Client: Which surface of the target does the binder cover?

Consultant: Mainly a helical stretch and the tail after it, on a HicA family toxin from Cyanophyceae. Structures and binding outcomes here all come from computation, not experiment.

Client: The target reads: MPKKIRELKAILLKAGFICEPGKGSHTKWSHPLLLGKLTLSGQDGADAKPYQEKDVTMALKTLVKRKSEEGIE

The starting antibody Fv reads: VH: EVQLVQSGAEVKKPGSSVKVSCKASGGSSRNLNFSWVRQAPGQGLEWMGGYRRRRGTTNYAQKFQGRVTITADESTSTAYMELSSLRSEDTAVYYCARLEALLNPLTYGIVWTMAYWGQGTLVTVSS VL: DIQMTQSPSSLSASVGDRVTITCRASQSIGTNLNWYQQKPGKAPKLLIYDANGLQSGVPSRFSGSGSGTDFTLTISSLQPEDFATYYCQQTYSTLLTFGQGTKLEIK

Folding the sequences together gives this model.
């Protein structure tokens, strides 16, 4: 069962990402330990697409690697 | 692949000190986040303390506060644990463990684990 | 300090049995609970992290569950290589603590 866009946003917020609004339903997500930004599109109540779930998971995996390297709790 | 190699077994007299080394090879050389865990003969695992690279901070279990010093040398990828004022009850195998953060795919939680362990160093304290 | 109490302290079981081992925390720790396996003369090995996450390379017969104060490790069909001592570990506090261990022996 796909996650809702709001669930992906909640996951990013819990992990310490910072949200910036974009055009329409787009939001941009950054993290102090990461160089790039993640864009999510879609209404909060909409189902996430597989690529959106994958993008969030990959961003979290990159964050985990950075935390392990730096020792940030 | 990460490998942790510890210094060899030691025999010590009561009142002396011991310093055990743990050299990491493979994987990211920037990860110098370690815990030290000991295990007395026939007993369970006992966490002694840990070191975190970013803050250069150490945390010690209350039982060892004042007797244990944990340090790391980034240039050699080596962690150290020094235990002073040794007693016979300090006879144990001393392990280093490298801390890794892992992503739980079920909850999206990020948690720290002791994913990699050294082979252990037997320290025997006897008169 | 957060105390971790395992039960039972030891048990005997046969190959093919379903085995459960429990771990209780002295306060709520959410899901911040890892499980380790240790064989004689060897360093511990991570099995389960964050209560229910399966570490890479660990057989699927191992599973974890629980949250708060009560946690279980389950081996669905015991194999000869599973005879070992099992430890839980809380990671809620920066002052880490292990349970006292559960020794699993061949019947």
């Amino acid at each position: 069962m796909p996650k809702k866009i709001r669930e992906l946003k909640a996951i990013l917020l819990k992990a310490g990402f910072i949200c910036e609004p974009g055009k329409g339903s787009h939001t941009k997500w950054s993290h102090p330990l990461l160089l790039g930004k993640l864009t999510l599109s879609g209404q909060d109540g909409a189902d996430a697409k597989p690529y959106q779930e994958k993008d969030v998971t990959m961003a979290l995996k990159t964050l985990v690697k950075r935390k392990s390297e730096e020792g940030i709790e | 692949e990460v490998q942790l190699v510890q210094s060899g077994a030691e025999v010590k007299k009561p009142g002396s000190s011991v310093k055990v080394s743990c050299k990491a090879s493979g994987g990211s050389s920037r990860n110098l986040n370690f815990s030290w865990v000991r295990q007395a003969p026939g007993q369970g695992l006992e966490w002694m303390g840990g070191y975190r690279r970013r803050r250069g901070t150490t945390n010690y279990a209350q039982k060892f506060q004042g007797r244990v010093t944990i340090t790391a040398d980034e240039s050699t990828s080596t962690a150290y644990m020094e235990l002073s004022s040794l007693r016979s009850e300090d006879t144990a195998v001393y392990y280093c463990a490298r801390l890794e953060a892992l992503l739980n795919p079920l909850t999206y939680g990020i948690v720290w684990t002791m994913a990699y362990w050294g082979q252990g160093t037997l320290v025997t304290v006897s008169s | 300090d957060i105390q971790m109490t395992q039960s039972p302290s030891s048990l005997s079981a046969s190959v093919g049995d379903r085995v459960t081992i429990t771990c209780r925390a002295s306060q709520s720790i959410g899901t911040n609970l890892n499980w380790y396996q240790q064989k004689p003369g060897k360093a511990p090995k991570l099995l389960i992290y964050d209560a229910n996450g399966l570490q890479s390379g660990v057989p699927s017969r191992f599973s974890g569950s629980g949250s708060g104060t009560d946690f279980t490790l389950t081996i669905s069909s015991l194999q000869p290589e599973d005879f070992a001592t099992y430890y839980c570990q809380q990671t809620y506090s920066t002052l880490l603590t292990f349970g006292q261990g559960t020794k699993l022996e061949i019947k």

Consultant: Numbering is sequential along each chain. Antibody residues are marked heavy or light, and the rest are the target's. Heavy CDR-H3 covers Ile11, Leu60 and Val64, while heavy CDR-H1 and CDR-H2 meet Ser68 through Glu73.

Client: Light Thr94, in CDR-L3, grazes Glu73. Assume the first step introduces light T94N. Is binding predicted to drop?

Consultant: No, it's predicted to stay level, so the baseline stands. Asparagine also just grazes Glu73, suggesting a peripheral position.

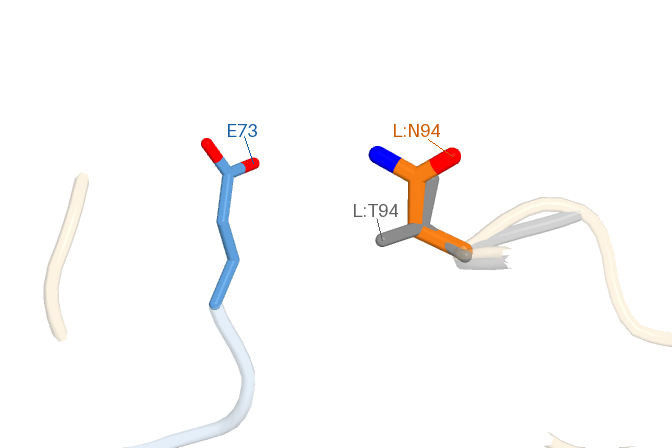
Light T94N near Glu73, with the old binder overlaid on the new pose, the old side chain gray, the new orange and target residues blue. These views use one predicted model apiece and draw its polar contacts as dashes; the description keeps to bonds found in a majority of the models.

Client: In CDR-H3, heavy Leu103 rests on Leu60, and heavy Tyr108 on Lys3, Ile11 and Leu60. Could heavy L103V with Y108M weaken the interaction?

Consultant: Yes, it likely weakens it greatly. The placement becomes too uncertain to read contacts. Both mutations may reduce coverage of Leu60, but their effects can't be separated.

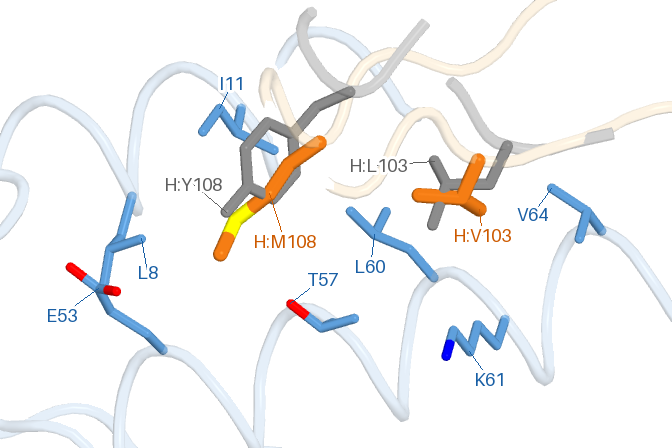
Heavy L103V and Y108M with Ile11, Leu60 and Val64.

Client: Heavy Pro105, in CDR-H3, has no stable contact. Should I expect heavy P105L to leave binding intact, or change it?

Consultant: Expect a change for the better, making this the baseline. Leucine brushes Thr57, and heavy Arg30 settles against Glu69. Those gains are small, so removing proline's backbone constraint may also help.

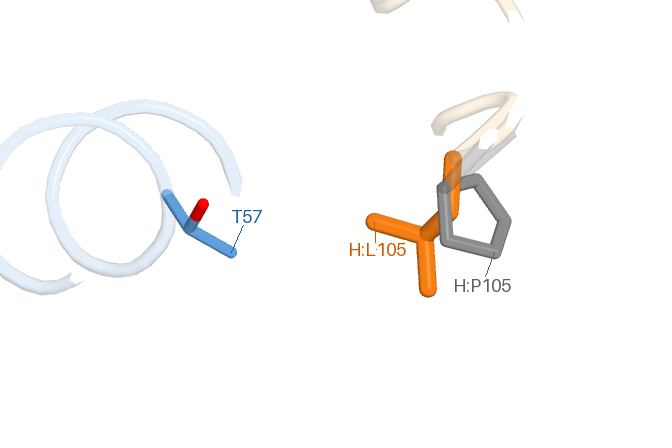
Heavy P105L beside Thr57.

Client: Heavy Ile110, in CDR-H3, lies against Val64 and Lys67. Assume heavy I110W. Is binding predicted to drop?

Consultant: Yes, it's predicted to drop. Tryptophan keeps both partners, but heavy Arg53 loses its hydrogen bond to Glu69's backbone. Isoleucine's shape may fit this helix better.

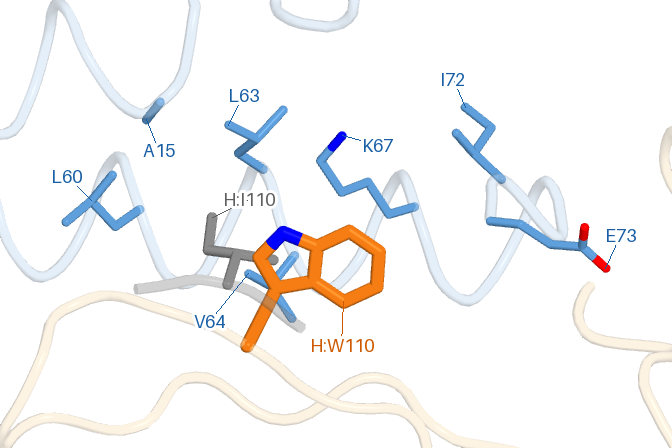
Heavy I110W with Val64 and Lys67.

Client: The backbone of heavy Ala101, in CDR-H3, hydrogen-bonds to Ser68. Could heavy A101I weaken the interaction?

Consultant: Yes, it likely does. Isoleucine keeps that bond and presses on Val64, Lys67 and Ser68, but heavy Asn31 loses its bond to Ser68's backbone. The branched side chain may displace its neighbors.

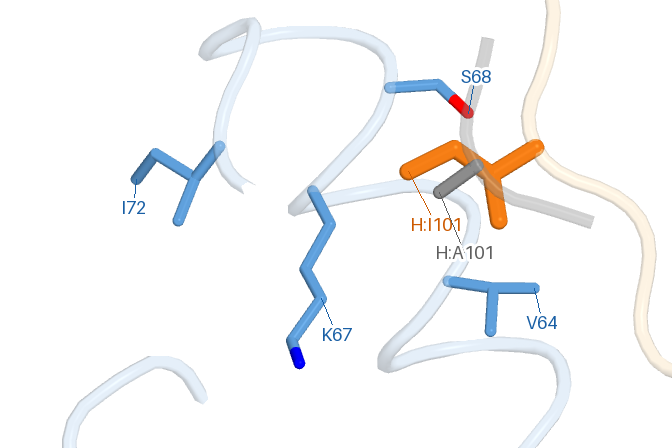
Heavy A101I with Val64, Lys67 and Ser68.

Client: Heavy Arg52, in CDR-H2, touches Glu73 and bonds to its backbone, while heavy Ile110 meets Val64 and Lys67. Should I expect heavy R52K with I110F to change binding?

Consultant: Yes, for the worse, by the prediction. Lysine forms a salt bridge with Glu73, and phenylalanine adds Glu73 to the old contacts, but heavy Arg30 and Arg53 lose their hold on Glu69. Either mutation could be responsible.

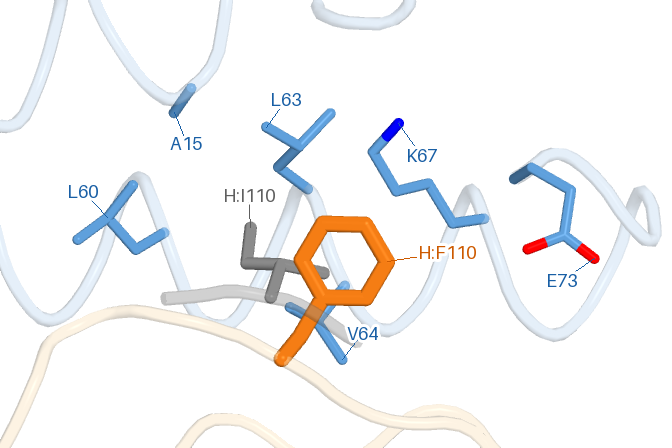
Heavy I110F with Val64, Lys67 and Glu73.

Client: Heavy Ala101 bonds to Ser68, and heavy Trp112, also in CDR-H3, covers Lys67, Ser68, Gly71 and Ile72. Assume heavy A101H with W112M. Is binding predicted to drop?

Consultant: No, it's predicted to stay level, and the baseline stands. The pose shifts: histidine keeps the Ser68 bond, touches Lys67 and Glu73, and bonds to Ile72's backbone, while methionine meets only Glu73. Histidine may compensate for the missing tryptophan.

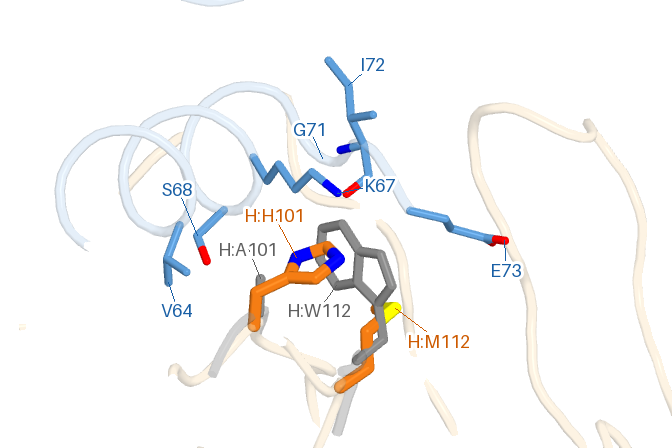
Heavy A101H and W112M with Lys67, Ser68, Ile72 and Glu73.

Client: Heavy Leu102, in CDR-H3, skims Val64, and heavy Tyr108 spans Lys3, Ile11 and Leu60. Could heavy L102Y with Y108I weaken the interaction?

Consultant: Yes, that's the prediction. The new tyrosine still just skims Val64, and isoleucine retains only Ile11. Losing the broad ring is a plausible cause, though this step doesn't isolate it.

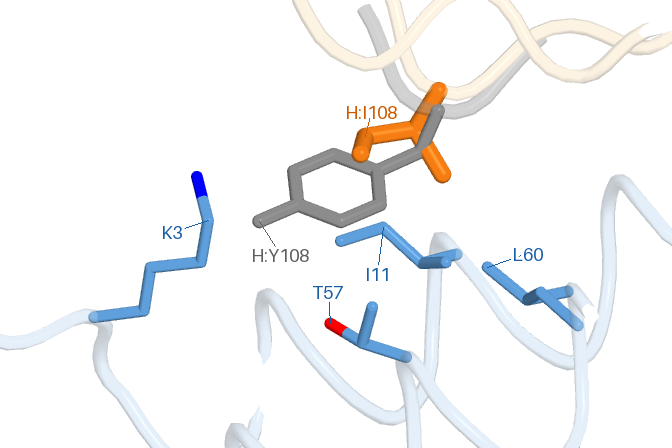
Heavy Y108I with Lys3, Ile11 and Leu60.

Client: Heavy Leu103 rests on Leu60, and heavy Leu105 brushes Thr57. Should I expect heavy L103I with L105S to leave binding intact?

Consultant: No, expect it to become far worse. Isoleucine touches Leu60 and Val64, but serine has no lasting contact, and heavy Tyr108 leaves Leu60. Together they may reshape the loop over this hydrophobic patch.

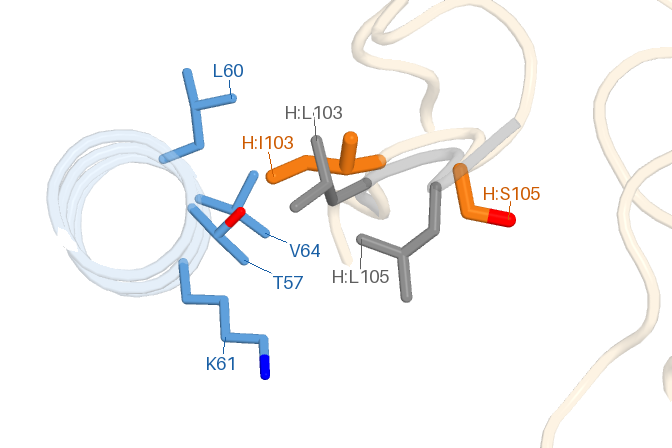
Heavy L103I and L105S with Thr57, Leu60 and Val64.

Client: Heavy Arg54, in CDR-H2, touches Glu70, shares a backbone hydrogen bond with it, and pairs with Glu73's charge. Assume heavy R54I. Is binding predicted to drop?

Consultant: No, it's predicted to hold, leaving the baseline as is. Isoleucine lies against Glu70 and Gly71, and heavy Arg30 gains a salt bridge to Glu70, perhaps offsetting the lost bonds.

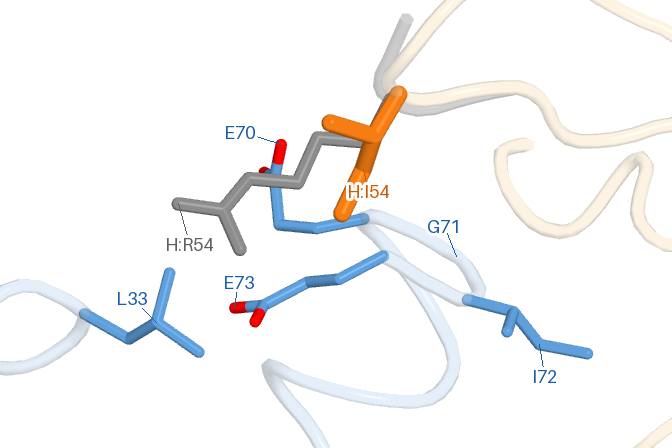
Heavy R54I with Glu70, Gly71 and Glu73.

Client: Heavy Leu102 only skims Val64. Could heavy L102V weaken the interaction?

Consultant: Unlikely; predicted binding stays similar, and the baseline remains. Valine's contact is equally faint, so probably little is at stake.

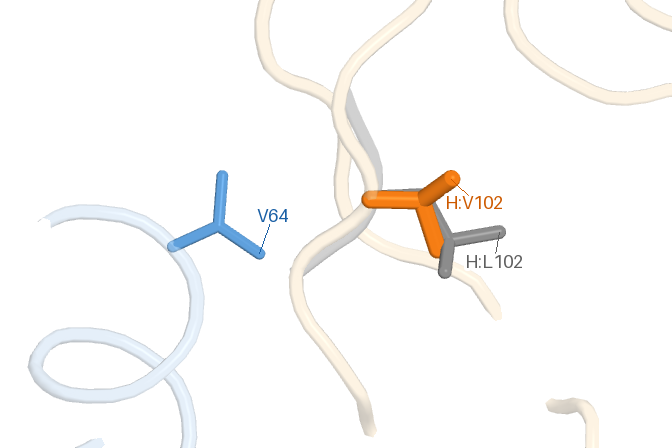
Heavy L102V beside Val64.

Client: Heavy Ala101 has its backbone bond to Ser68. Should I expect heavy A101L to change binding?

Consultant: Yes, expect a change for the worse. Leucine keeps the bond and adds packing on Val64, Lys67 and Ser68, while heavy Arg30 and Arg53 lose Glu69 contacts. Branched aliphatic groups seem to fit poorly here; size alone can't explain it, given the histidine pair.

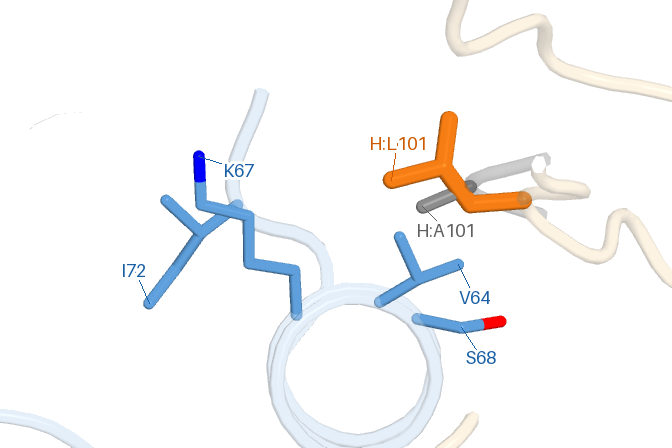
Heavy A101L with Val64, Lys67 and Ser68.

Client: Heavy Asn33, in CDR-H1, bonds to Ser68's backbone and touches Gly71. Assume heavy N33H. Is binding predicted to drop?

Consultant: No, it's predicted to rise, and this becomes the baseline. Histidine lies against Glu73 and hydrogen-bonds to it, while heavy Ser28 gains a bond to Glu69's backbone. A polar ring probably suits this acidic tail.

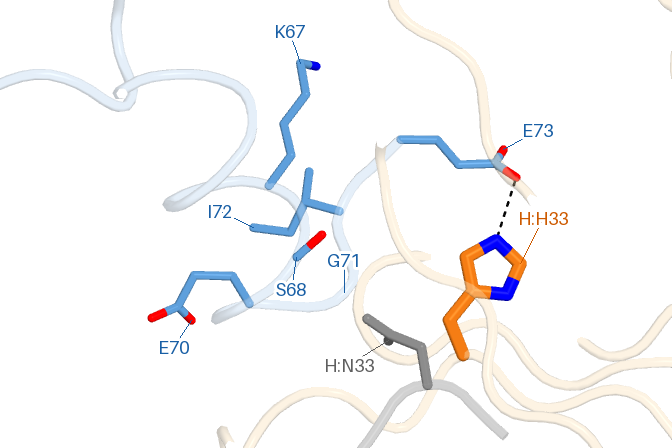
Heavy N33H with Ser68, Gly71 and Glu73.

Client: Heavy Arg54 now forms a salt bridge with Glu70, and heavy Gly109, in CDR-H3, grazes Lys14. Could heavy R54S with G109R weaken the interaction?

Consultant: Unlikely; it's predicted to strengthen it, so both join the baseline. Serine touches and hydrogen-bonds to Glu73, and heavy His33 bonds to Gly71's backbone. The new arginine sits near Lys14, a like charge that would ordinarily repel. A closer fit to the tail may outweigh that, but neither mutation earns the credit alone.

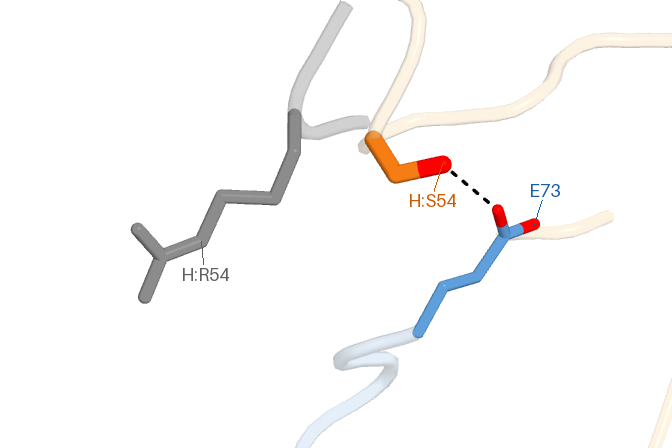
Heavy R54S beside Glu73, with the old binder overlaid on the new pose.

Client: Heavy Ile110 now rests on Val64. Should I expect heavy I110L to leave binding intact?

Consultant: No, expect it to worsen. Leucine touches Val64 and Lys67, but heavy Leu103 loses Lys61. These side chains are isomers, so isoleucine's branching near the backbone probably matters.

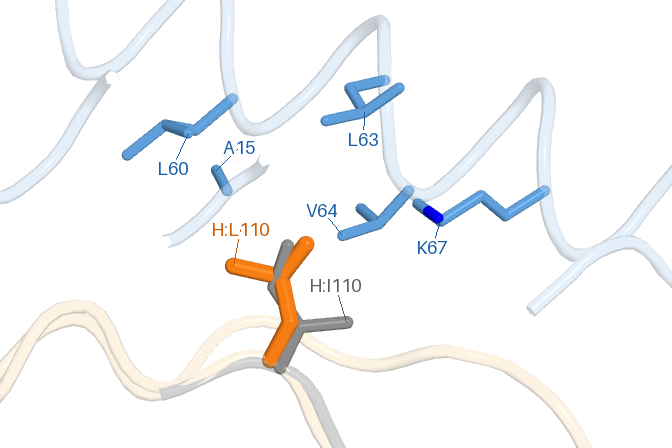
Heavy I110L with Val64 and Lys67.

Client: Heavy Tyr108 covers Lys3, Ile11 and Leu60. Assume heavy Y108F. Is binding predicted to drop?

Consultant: No, it's predicted to stay level, and the baseline keeps tyrosine. Phenylalanine meets the same residues, suggesting the hydroxyl is dispensable.

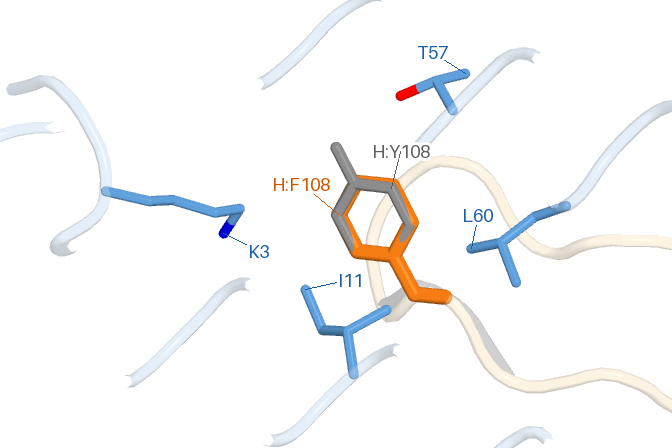
Heavy Y108F with Lys3, Ile11 and Leu60.

Client: Heavy Arg52 forms a salt bridge with Glu73, and heavy Tyr108 covers that same patch. Could heavy R52E with Y108R weaken the interaction?

Consultant: Yes, it likely weakens it severely, with no reliable pose emerging. Glutamate would presumably repel Glu73, and arginine would bring positive charge near Lys3 and hydrophobic residues. Either could be the cause.

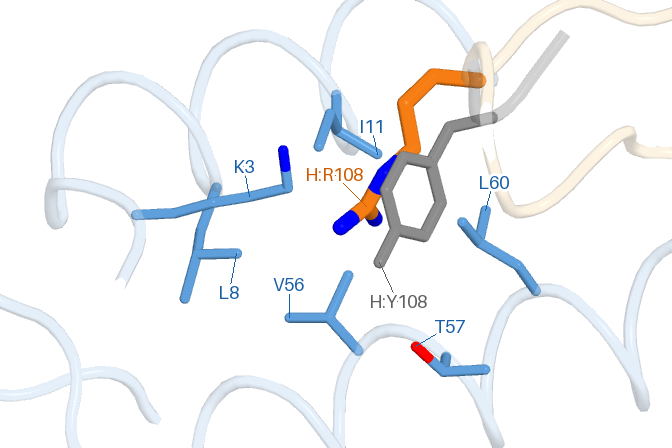
Heavy Y108R with Lys3, Ile11 and Leu60, the variant overlaid on the earlier design's pose.

Client: Which design comes out best?

Consultant: The one carrying heavy N33H, R54S, P105L and G109R. Its modelled interface is confident, and it's predicted to bind far better than the start.

Its sequence is: VH: EVQLVQSGAEVKKPGSSVKVSCKASGGSSRNLHFSWVRQAPGQGLEWMGGYRRSRGTTNYAQKFQGRVTITADESTSTAYMELSSLRSEDTAVYYCARLEALLNLLTYRIVWTMAYWGQGTLVTVSS VL: DIQMTQSPSSLSASVGDRVTITCRASQSIGTNLNWYQQKPGKAPKLLIYDANGLQSGVPSRFSGSGSGTDFTLTISSLQPEDFATYYCQQTYSTLLTFGQGTKLEIK

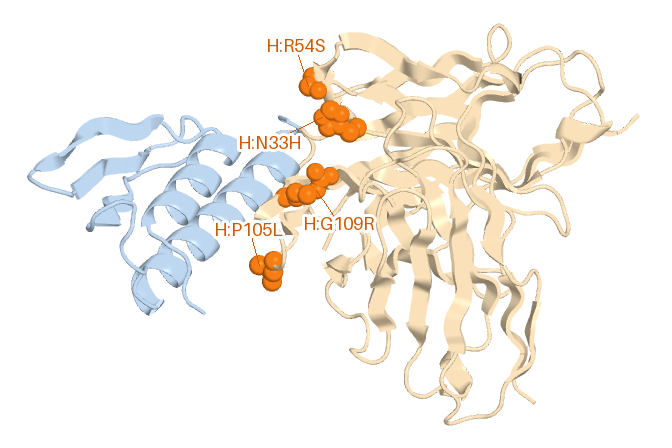
The final complex, with the target pale blue, the binder pale orange and the side chains changed from the start as orange spheres.

Client: So what does this target want?

Consultant: Over Ile11, Leu60 and Val64, the predictions favor hydrophobic heavy-chain residues of particular shapes: an aromatic ring at 108, isoleucine at 110, and leucine retained at 103, with leucine nearby at 105. Around Ser68, they favor keeping heavy Ala101 and its backbone bond, with heavy Trp112 covering the tail.

For the acidic stretch from Glu69 to Glu73, they favor hydrogen-bond donors and positive charge: heavy Ser28, Arg30, His33, Arg52 and Ser54, the last supported only alongside heavy Arg109.

They disfavor leucine or isoleucine at heavy 101, and tryptophan or leucine at heavy 110. Nonaromatic residues at heavy 108 and an acid at heavy 52 also look risky, though that evidence comes only from paired mutations.